Side-chain replacements in an antibody Fv against IscA

The target is the Fe-S cluster assembly iron-binding protein IscA from Aneurinibacillus migulanus.

Target sequence: MNITVTEMAAAELEKIFVPDDMALRIDAELAGCCTWTLTVKIIPDELRRNDTVILKENMWFYIDHFTKKYIGEEIVLDFDSSTGYTLSNTDNIFICIT

Starting Fv, with heavy chain (HC) and light chain (LC) each numbered sequentially: VH: QVQLVQSGAEVKKPGSSVKVSCKASGGTSSNSGISWVRQAPGQGLEWMGGIIAKVGITNYAQKFQGRVTITADESTSTAYMELSSLRSEDTAVYYCARLDIKKSPDSPHGYEVDLIWGQGTTVTVSS VL: QSALTQPASVSASPGQSITISCTGTSSNIGRYNYVSWYQQHPGKAPKLLIFDVNKLASGVSHRFSGSKSGNTASLTISGLQAEDEADYYCASGDDDDGVVFGTGTKVTVL

Modelled complex:
């Protein structure tokens, strides 16, 4: 699994307080929407059994198997002040909530 | 452009089952779920359930729990909705719908959101 | 589960503004910011106008806007035009039913 973190996303993620024993979890959750879909969140969290662990831009990311299956193996994490965080792969865009 | 093409109209007897198909063609694959929505003649929209095929998750409205089964075949890009124990009040147009989110650098949000609907499938339940 | 409550009909003259209410409960509109609005012309599939309370769908006119307060969401159509004559539905995420639609509102342009 590979994560590209853009300059804008890296700068914005530095504003999140992450305790020394935690990292940034990317997590897909079931939520209601205009159509039935999953919501992606980025939150501080502890390591879980069988997490994928990634170091990018001096930040640690934890991703469970379910979320990895949903978002895919090659993702870009971006940020824009008007849209907030987004994740994308080759074919899909995921709107992120923090 | 993605199109959702549904199977043709059906006439069914009470107590039987119907299985409606929804095939995605054109465009790219999507990780968004497929929803099934019905509309009885002269009535409003009613959400029945949906599936996120990529991760194998289904969800059903309580009204249809136990009577509806939603499945998908990723190899054919086709979703299915099966409604059992049909009654006259199940006479409706049945739609599938899928969220389409794509990058759009020129948009205010950096992305564009649309909901793609199938053409609808009329199911008539009569004796 | 009960449908979200909308007025049965609303009418106004061209150029006026109208607002359609959509009232739910603390288990749907009051809990989630997952409110959407749909336009449906006779004999056609619905069309998404608004998602996530106040965000415009692709290609939708800025004459449409959405808001929410407590258990009530609202769709506003400004500068009413003849093509806006249609049925309008709200929908929300719900704790028990996934997605719940509103009862529908017929908009008539006088």
């Amino acid at each position: 699994m590979n994560i590209t973190v853009t300059e804008m996303a890296a700068a914005e993620l530095e504003k999140i307080f992450v305790p020394d024993d935690m990292a940034l979890r990317i997590d897909a959750e079931l939520a209601g929407c205009c159509t039935w879909t999953l919501t992606v969140k980025i939150i501080p969290d502890e390591l879980r059994r069988n997490d994928t662990v990634i170091l990018k831009e001096n930040m640690w990311f934890y991703i469970d198997h379910f979320t990895k299956k949903y978002i895919g193996e090659e993702i870009v994490l971006d940020f824009d002040s008007s849209t907030g965080y987004t994740l994308s792969n080759t074919d899909n865009i995921f709107i992120c909530i923090t | 452009q993605v199109q959702l093409v549904q199977s043709g109209a059906e006439v069914k007897k009470p107590g039987s089952s119907v299985k409606v198909s929804c095939k995605a063609s054109g465009g790219t694959s999507s990780n968004s779920g497929i929803s099934w929505v019905r509309q009885a003649p002269g009535q409003g929209l009613e959400w029945m359930g949906g599936i996120i095929a990529k991760v194998g998750i289904t969800n059903y409205a309580q009204k249809f729990q136990g009577r509806v089964t939603i499945t998908a075949d990723e190899s054919t890009s086709t979703a299915y909705m099966e409604l059992s124990s049909l009654r006259s009040e199940d006479t409706a147009v049945y739609y599938c719908a899928r969220l389409d989110i794509k990058k759009s650098p020129d948009s205010p949000h950096g992305y564009e959101v649309d909901l793609i609907w199938g053409q609808g499938t009329t199911v008539t339940v009569s004796s | 589960q009960s449908a979200l409550t909308q007025p049965a009909s609303v009418s106004a003259s061209p150029g006026q503004s109208i607002t359609i209410s959509c009232t739910g409960t603390s288990s749907n509109i009051g809990r989630y910011n997952y409110v959407s609005w749909y336009q449906q012309h006779p004999g056609k599939a619905p069309k998404l106008l608004i998602f996530d309370v106040n965000k415009l769908a692709s290609g939708v006119s800025h004459r449409f806007s959405g808001s929410k307060s407590g258990n009530t969401a609202s769709l506003t159509i400004s500068g009413l035009q003849a093509e806006d004559e249609a049925d309008y539905y709200c929908a929300s995420g719900d704790d028990d039913d996934g997605v719940v639609f509103g009862t529908g509102t017929k908009v008539t342009v006088l």

All structures and binding effects described here are computed predictions, not experimental measurements.

1. The first candidate is HC S30→A + T58→S + I101→F. HC S30 grazes target N92, HC T58 has no steady contact, and HC I101 packs against target I93. There is reason to expect weaker binding than with the starting sequence. No reliable binding pose emerges, so the cause is uncertain, though a rigid phenyl ring may fit poorly where isoleucine sits.

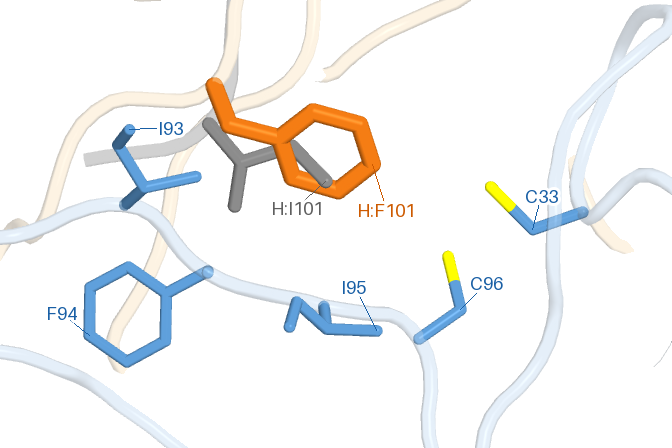
HC I101→F near target I93, F94 and I95, with the old side chain gray, the new one orange and target residues blue. In every panel, a dashed line is a polar contact in that particular model; some don't hold up in repeat predictions, and the text doesn't count them.

2. In HC L99→D + LC Y34→K + LC S36→R, only the tyrosine starts with steady contacts, lying against target A31, G32 and C33. The candidate's predicted affinity seems about the same as that of the parent sequence. LC R36 packs on target T35 and W36, while LC K34 and HC D99 merely brush the surface. The arginine's gain may offset the lost ring.

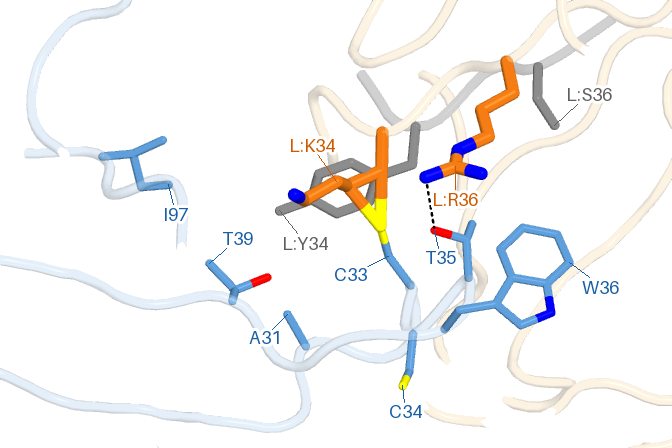
LC Y34→K + S36→R beside target A31, C33, C34, T35 and W36.

3. Next comes HC G33→N + Y111→E + L115→N. HC G33 skims target W36, HC Y111 rests on target T83, T86 and I95, and HC L115 has no steady partner. Put simply, this binder is predicted to stick far less tightly. It finds no convincing pose. Burying a carboxylate in place of an aromatic ring could be costly, as could enlarging the glycine.

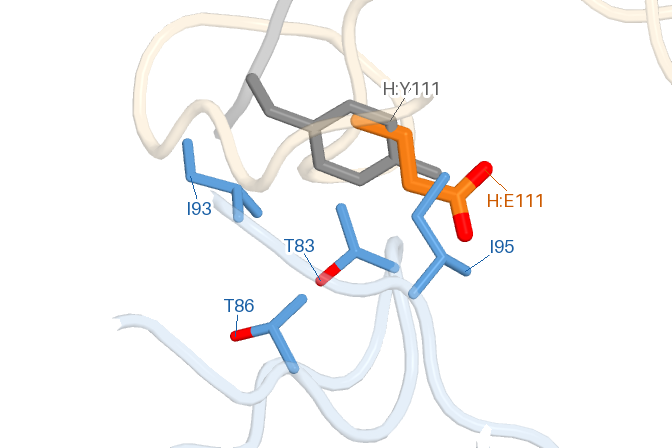
HC Y111→E, laid onto the parent's pose, with target T83, T86, I93 and I95.

4. HC S30→D + I52→M + L99→W alters the serine near target N92, an isoleucine packed against target W36, T37 and L38, and a leucine without steady contacts. Binding is expected to be much weaker. No dependable pose is found. Flexible methionine may fill the isoleucine's site poorly, or tryptophan may crowd its neighbors.

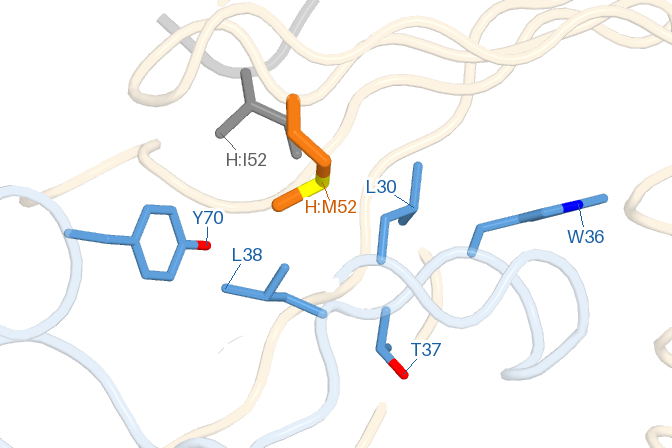
HC I52→M among target L30, W36, T37, L38 and Y70.

5. HC I101→W + K102→Y + H109→S changes CDR-H3, where HC I101 packs on target I93, HC K102 brushes the same residue and HC H109 grazes target T83. Predicted affinity is lower than the parent's. The pose is again uncertain. Both candidates with a ring at HC 101 lose ground, suggesting limited room there, although neither tests it alone.

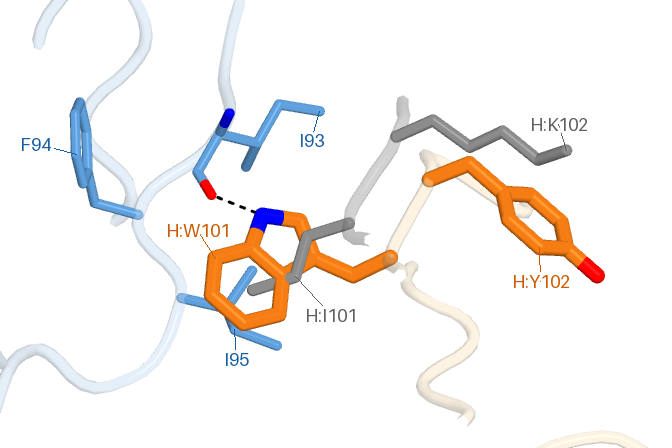
HC I101→W + K102→Y next to target I93, F94 and I95.

6. In HC I51→V + HC K102→I + LC Y34→I, the old residues respectively make no steady contact, brush target I93, and cover target A31 to C33. In the model, this binder sticks about as tightly as before. LC I34 packs on target C33 to T35, so this loop apparently accepts an aliphatic partner too. The HC replacements add nothing new, while HC I52 loses target T37 and HC Y111 loses target T86.

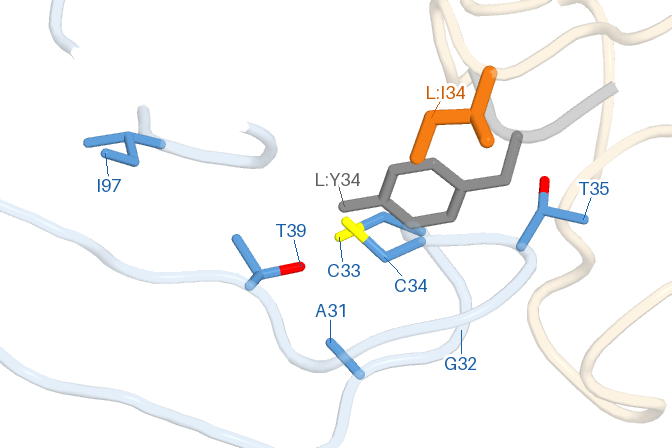
LC Y34→I beside the target loop from A31 to T35.

7. HC A97→H + HC L99→R + LC G93→D replaces residues that have no steady target contact. There is reason to expect stronger binding, and this candidate becomes the parent sequence. HC R99 packs on target C34, HC H97 brushes target T35, and LC D93 hydrogen-bonds to the backbone of target G32. Elsewhere, HC S30 bonds to target N92, and HC S107 and H109 engage target D80. Longer polar side chains plausibly reach unused parts of the cysteine-bearing loop, but the credit cannot be divided.

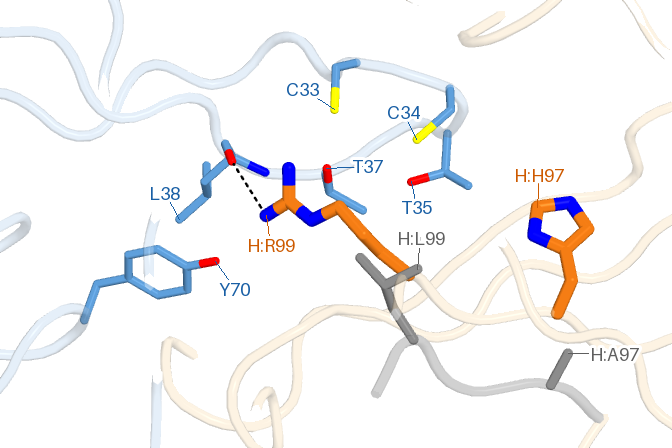
HC A97→H + L99→R near target C33, C34, T35 and T37.

8. HC H97→Y + LC Y34→P + LC D93→S changes the histidine near target T35, the tyrosine on target A31 and G32, and the aspartate bonded to target G32. The modelled affinity falls below the parent's. Yet HC Y97 packs on target T35, LC P34 on target G32 and C33, and LC S93 keeps the backbone bond. The cost may lie farther off, in the lost bonds from HC S30 to target N92 and HC Y111 to target T83.

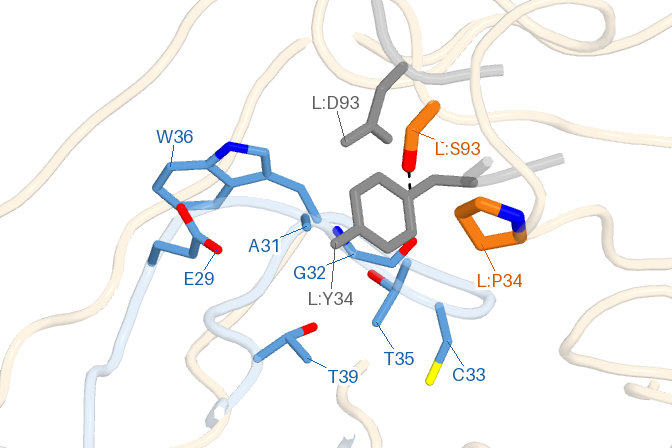
LC Y34→P + D93→S beside target A31, G32, C33 and T35.

9. In HC R99→Y + S107→L + Y111→W, the arginine lies on target C34 and the serine bonds to target D80. The tyrosine packs on target T86 and I93, its backbone bonding to target T83. Put simply, the prediction is a looser hold. HC Y99 packs on target C34 and T35, and HC W111 on target T83 and T86, but HC L107 loses contact. Extra packing probably cannot repay the missing hydrogen bonds.

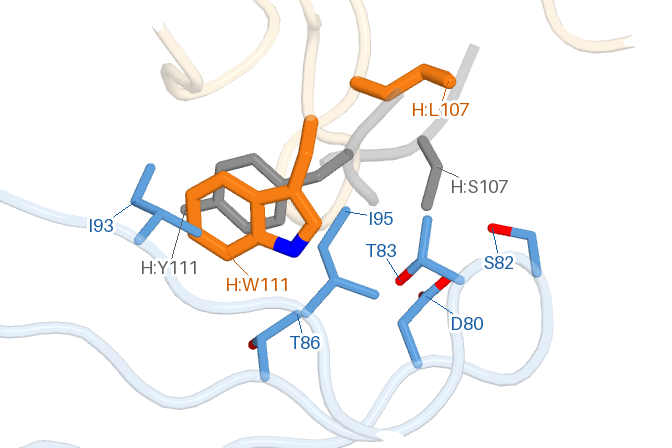
HC S107→L + Y111→W with target D80, T83, T86 and I93.

10. HC S30→R + S107→A + Y111→T replaces the serines bonded to target N92 and D80, along with the tyrosine on target T83, T86 and I93. Weaker binding is expected. HC R30 only grazes target N92, HC A107 has no hydroxyl to offer target D80, and HC T111 seems too short to cover the tyrosine's patch. Any of these losses could contribute.

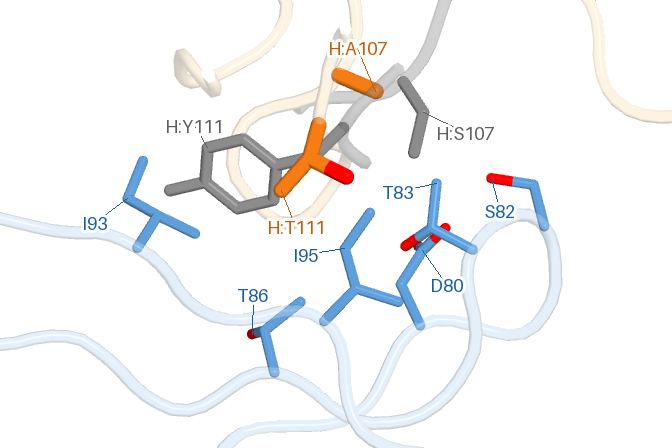
HC S107→A + Y111→T with target D80, T83, T86 and I95.

11. LC F51→D replaces a framework ring that packs on target C33 and C34. Predicted affinity appears essentially unchanged, and the parent is retained. The aspartate only skims target T35, but LC D93 and V99 now pack on target C33. The ring seems dispensable, perhaps because other residues can take over.

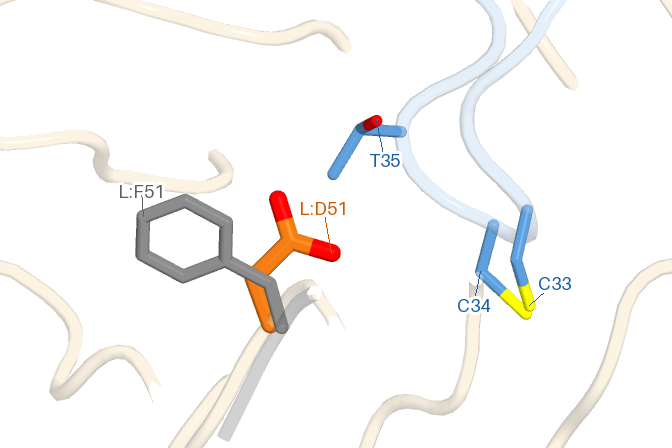
LC F51→D beside target C33, C34 and T35.

12. HC Y111→W + LC Y34→W + LC F51→Y enlarges the rings facing, respectively, target T86 and I93, A31 and G32, and C33 and C34. This binder is predicted to stick less tightly. Both LC rings lose contact, HC W111 keeps only target I93, and HC S107 and H109 leave target D80. The added bulk may shift the binder, at a cost that a new backbone bond between HC G33 and target W36 does not cover.

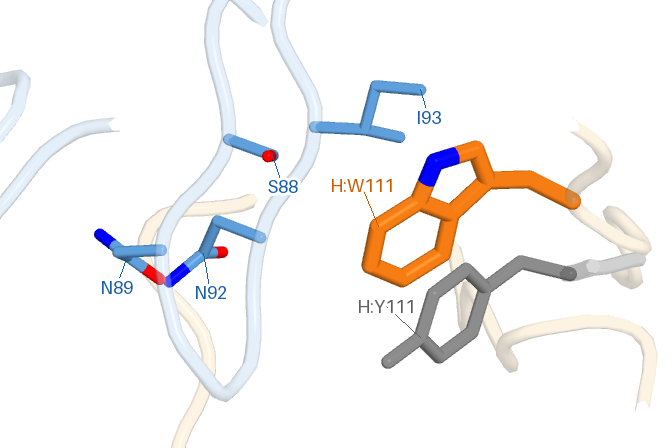
HC Y111→W near target S88, N89, N92 and I93, with the parent laid onto the candidate's pose.

13. In HC N31→T + HC G33→P + LC V99→I, the asparagine bonds to target N92 and the Y70 backbone and packs on target F94. The glycine has no steady contact, and the valine brushes target T35 and W36. There is reason to expect weaker binding. HC P33 and LC I99 both pack on target W36, but HC T31, though still against target Y70 and F94, retains only its backbone bond to target N92. The asparagine's amide, able to donate and accept hydrogen bonds, may be worth more than the added packing.

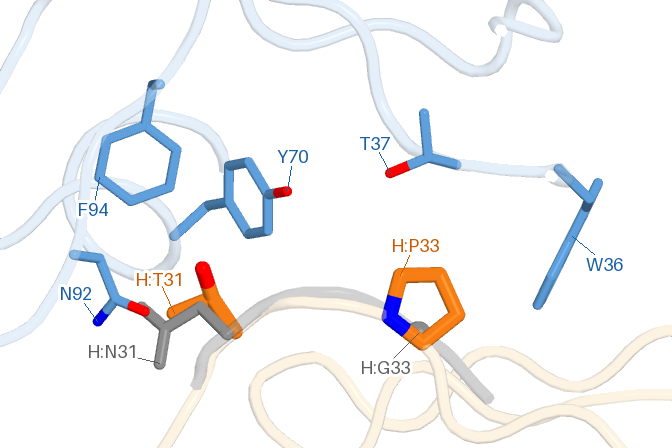
HC N31→T + G33→P with target W36, T37, Y70, N92 and F94.

14. HC S29→T + S35→F + V55→E changes serines that skim target D91 and N92, and T35 and W36, respectively, plus a valine nestled against target F66, K69 and Y70. Predicted affinity is far below the parent's. No trustworthy pose results. Glutamate may suit the aromatic patch badly despite the nearby lysine, and phenylalanine may overfill the serine's space.

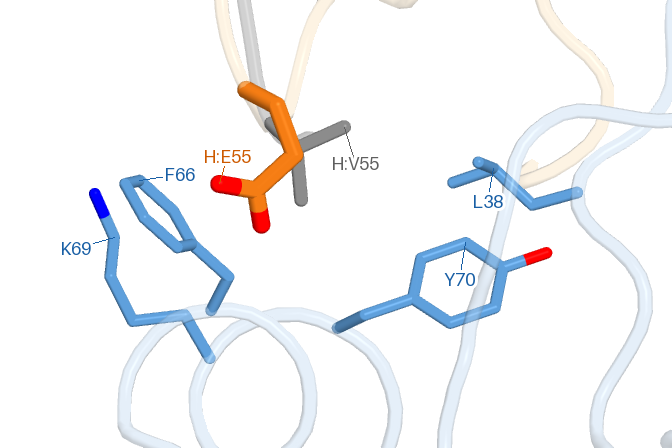
HC V55→E facing target L38, F66, K69 and Y70.

15. HC K103→R replaces a lysine with no steady contact in the current parent. Put simply, the binder is predicted to stick more tightly, and the replacement is carried forward. HC R103 hydrogen-bonds to target T86 and S88 and packs on target I93. Nearby, HC H109 moves from target D80 to D78, and HC Y111 gains target I95. Since charge is unchanged and this is the sole replacement, the likely advantage is the broad guanidinium group, which can bridge neighboring hydroxyls.

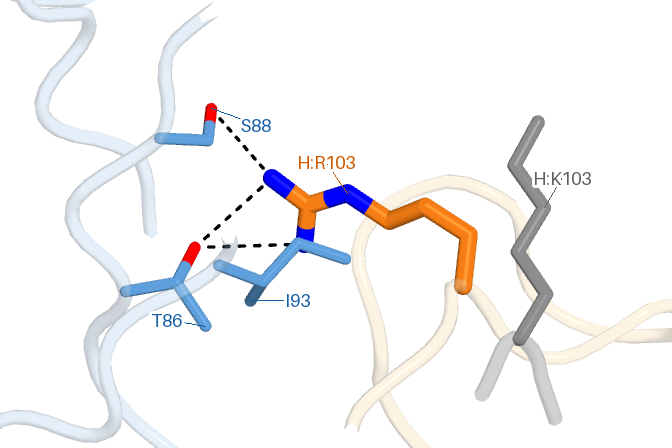
HC K103→R with target T86, S88 and I93.

16. In HC S29→N + HC D106→K + LC V99→L, the serine grazes target D91 and N92, the aspartate has no steady contact, and the valine packs on target T35. Stronger binding is expected, and this candidate becomes the parent. HC N29 makes a backbone-to-backbone bond with target D91, HC K106 stays clear, and LC L99 only brushes target C34 and T35. HC S30, S35 and L115 also gain contacts with target N92, W36 and T35, respectively. Better seating of CDR-H1 may explain the gain, though no replacement is isolated.

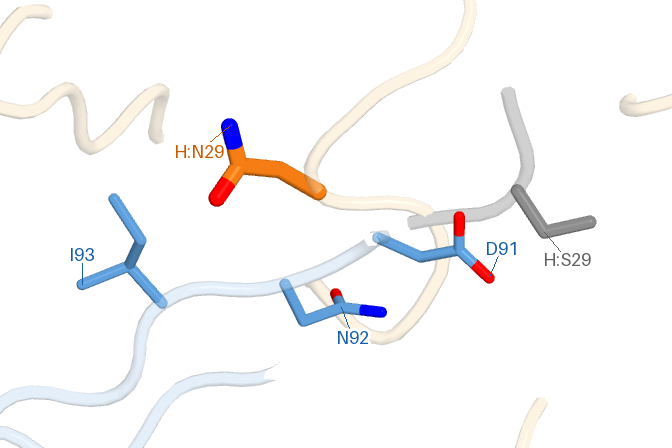
HC S29→N near target D91, N92 and I93, with the parent laid onto the candidate's pose.

17. HC N31→I + H97→W + G110→N replaces the asparagine bonded to target Y70 and N92, the histidine now packed on target T35, and a glycine skimming target D80 and T83. The modelled affinity is much lower than the parent's. HC W97 still meets target T35 and HC N110 bonds to target S82, but HC I31 loses contact, and HC N29, S30 and S35 lose hydrogen bonds. As with threonine, removing the amide at HC 31 plausibly loosens CDR-H1.

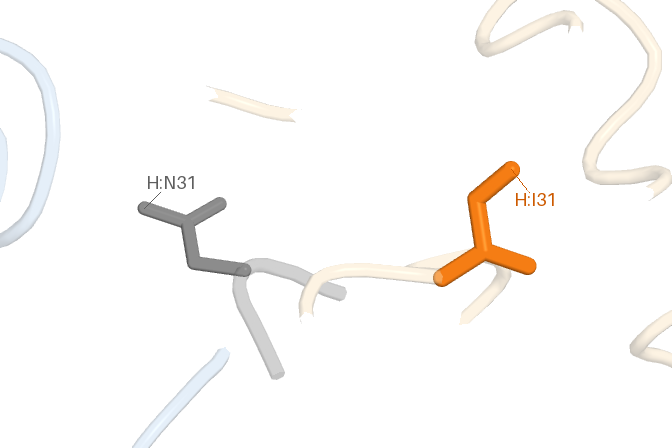
HC N31→I, with the parent laid onto the candidate's pose and no target residue close enough to draw.

Candidate 16 is the best overall, with a confidently modelled interface and far stronger predicted binding than the start. It carries HC S29→N + A97→H + L99→R + K103→R + D106→K and LC G93→D + V99→L.

Final sequence: VH: QVQLVQSGAEVKKPGSSVKVSCKASGGTNSNSGISWVRQAPGQGLEWMGGIIAKVGITNYAQKFQGRVTITADESTSTAYMELSSLRSEDTAVYYCHRRDIKRSPKSPHGYEVDLIWGQGTTVTVSS VL: QSALTQPASVSASPGQSITISCTGTSSNIGRYNYVSWYQQHPGKAPKLLIFDVNKLASGVSHRFSGSKSGNTASLTISGLQAEDEADYYCASDDDDDGLVFGTGTKVTVL

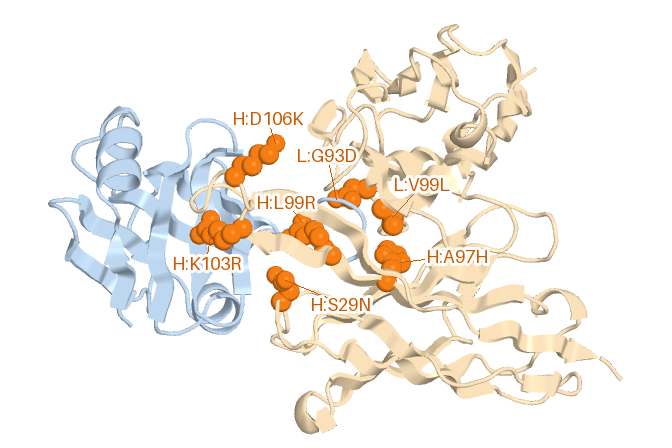
The final complex, with the target pale blue, the binder pale orange and side chains that differ from the start shown as orange spheres.

Against this target, the predictions favor hydrogen-bonding partners around a nonpolar center. HC W47, I52, V55 and I57 together cover target L30, W36, L38, F66 and Y70, while HC I101 and Y111 meet target I93 and I95. The polar groups favored are asparagine at HC 31 for target Y70 and N92, supported by the backbone of HC 29 and 30, and small hydroxyls at HC 35 and 107 for target T35 and D80. Arginine at HC 103, bridging target T86 and S88, has the clearest individual support.

Along the target loop from G32 to T37, the favored set is HC H97, HC R99 and LC D93, with the arginine bonding to target T37 in the final model. LC 34 and 51 appear more tolerant, although the candidate that enlarges both fares worse.

The predictions disfavor candidates with large rings at HC 35, 97, 99 or 101, glutamate at HC 55, or replacements of HC S30, N31, G33, I52, S107 or Y111. These cautions come from combined replacements, so each individual position remains uncertain.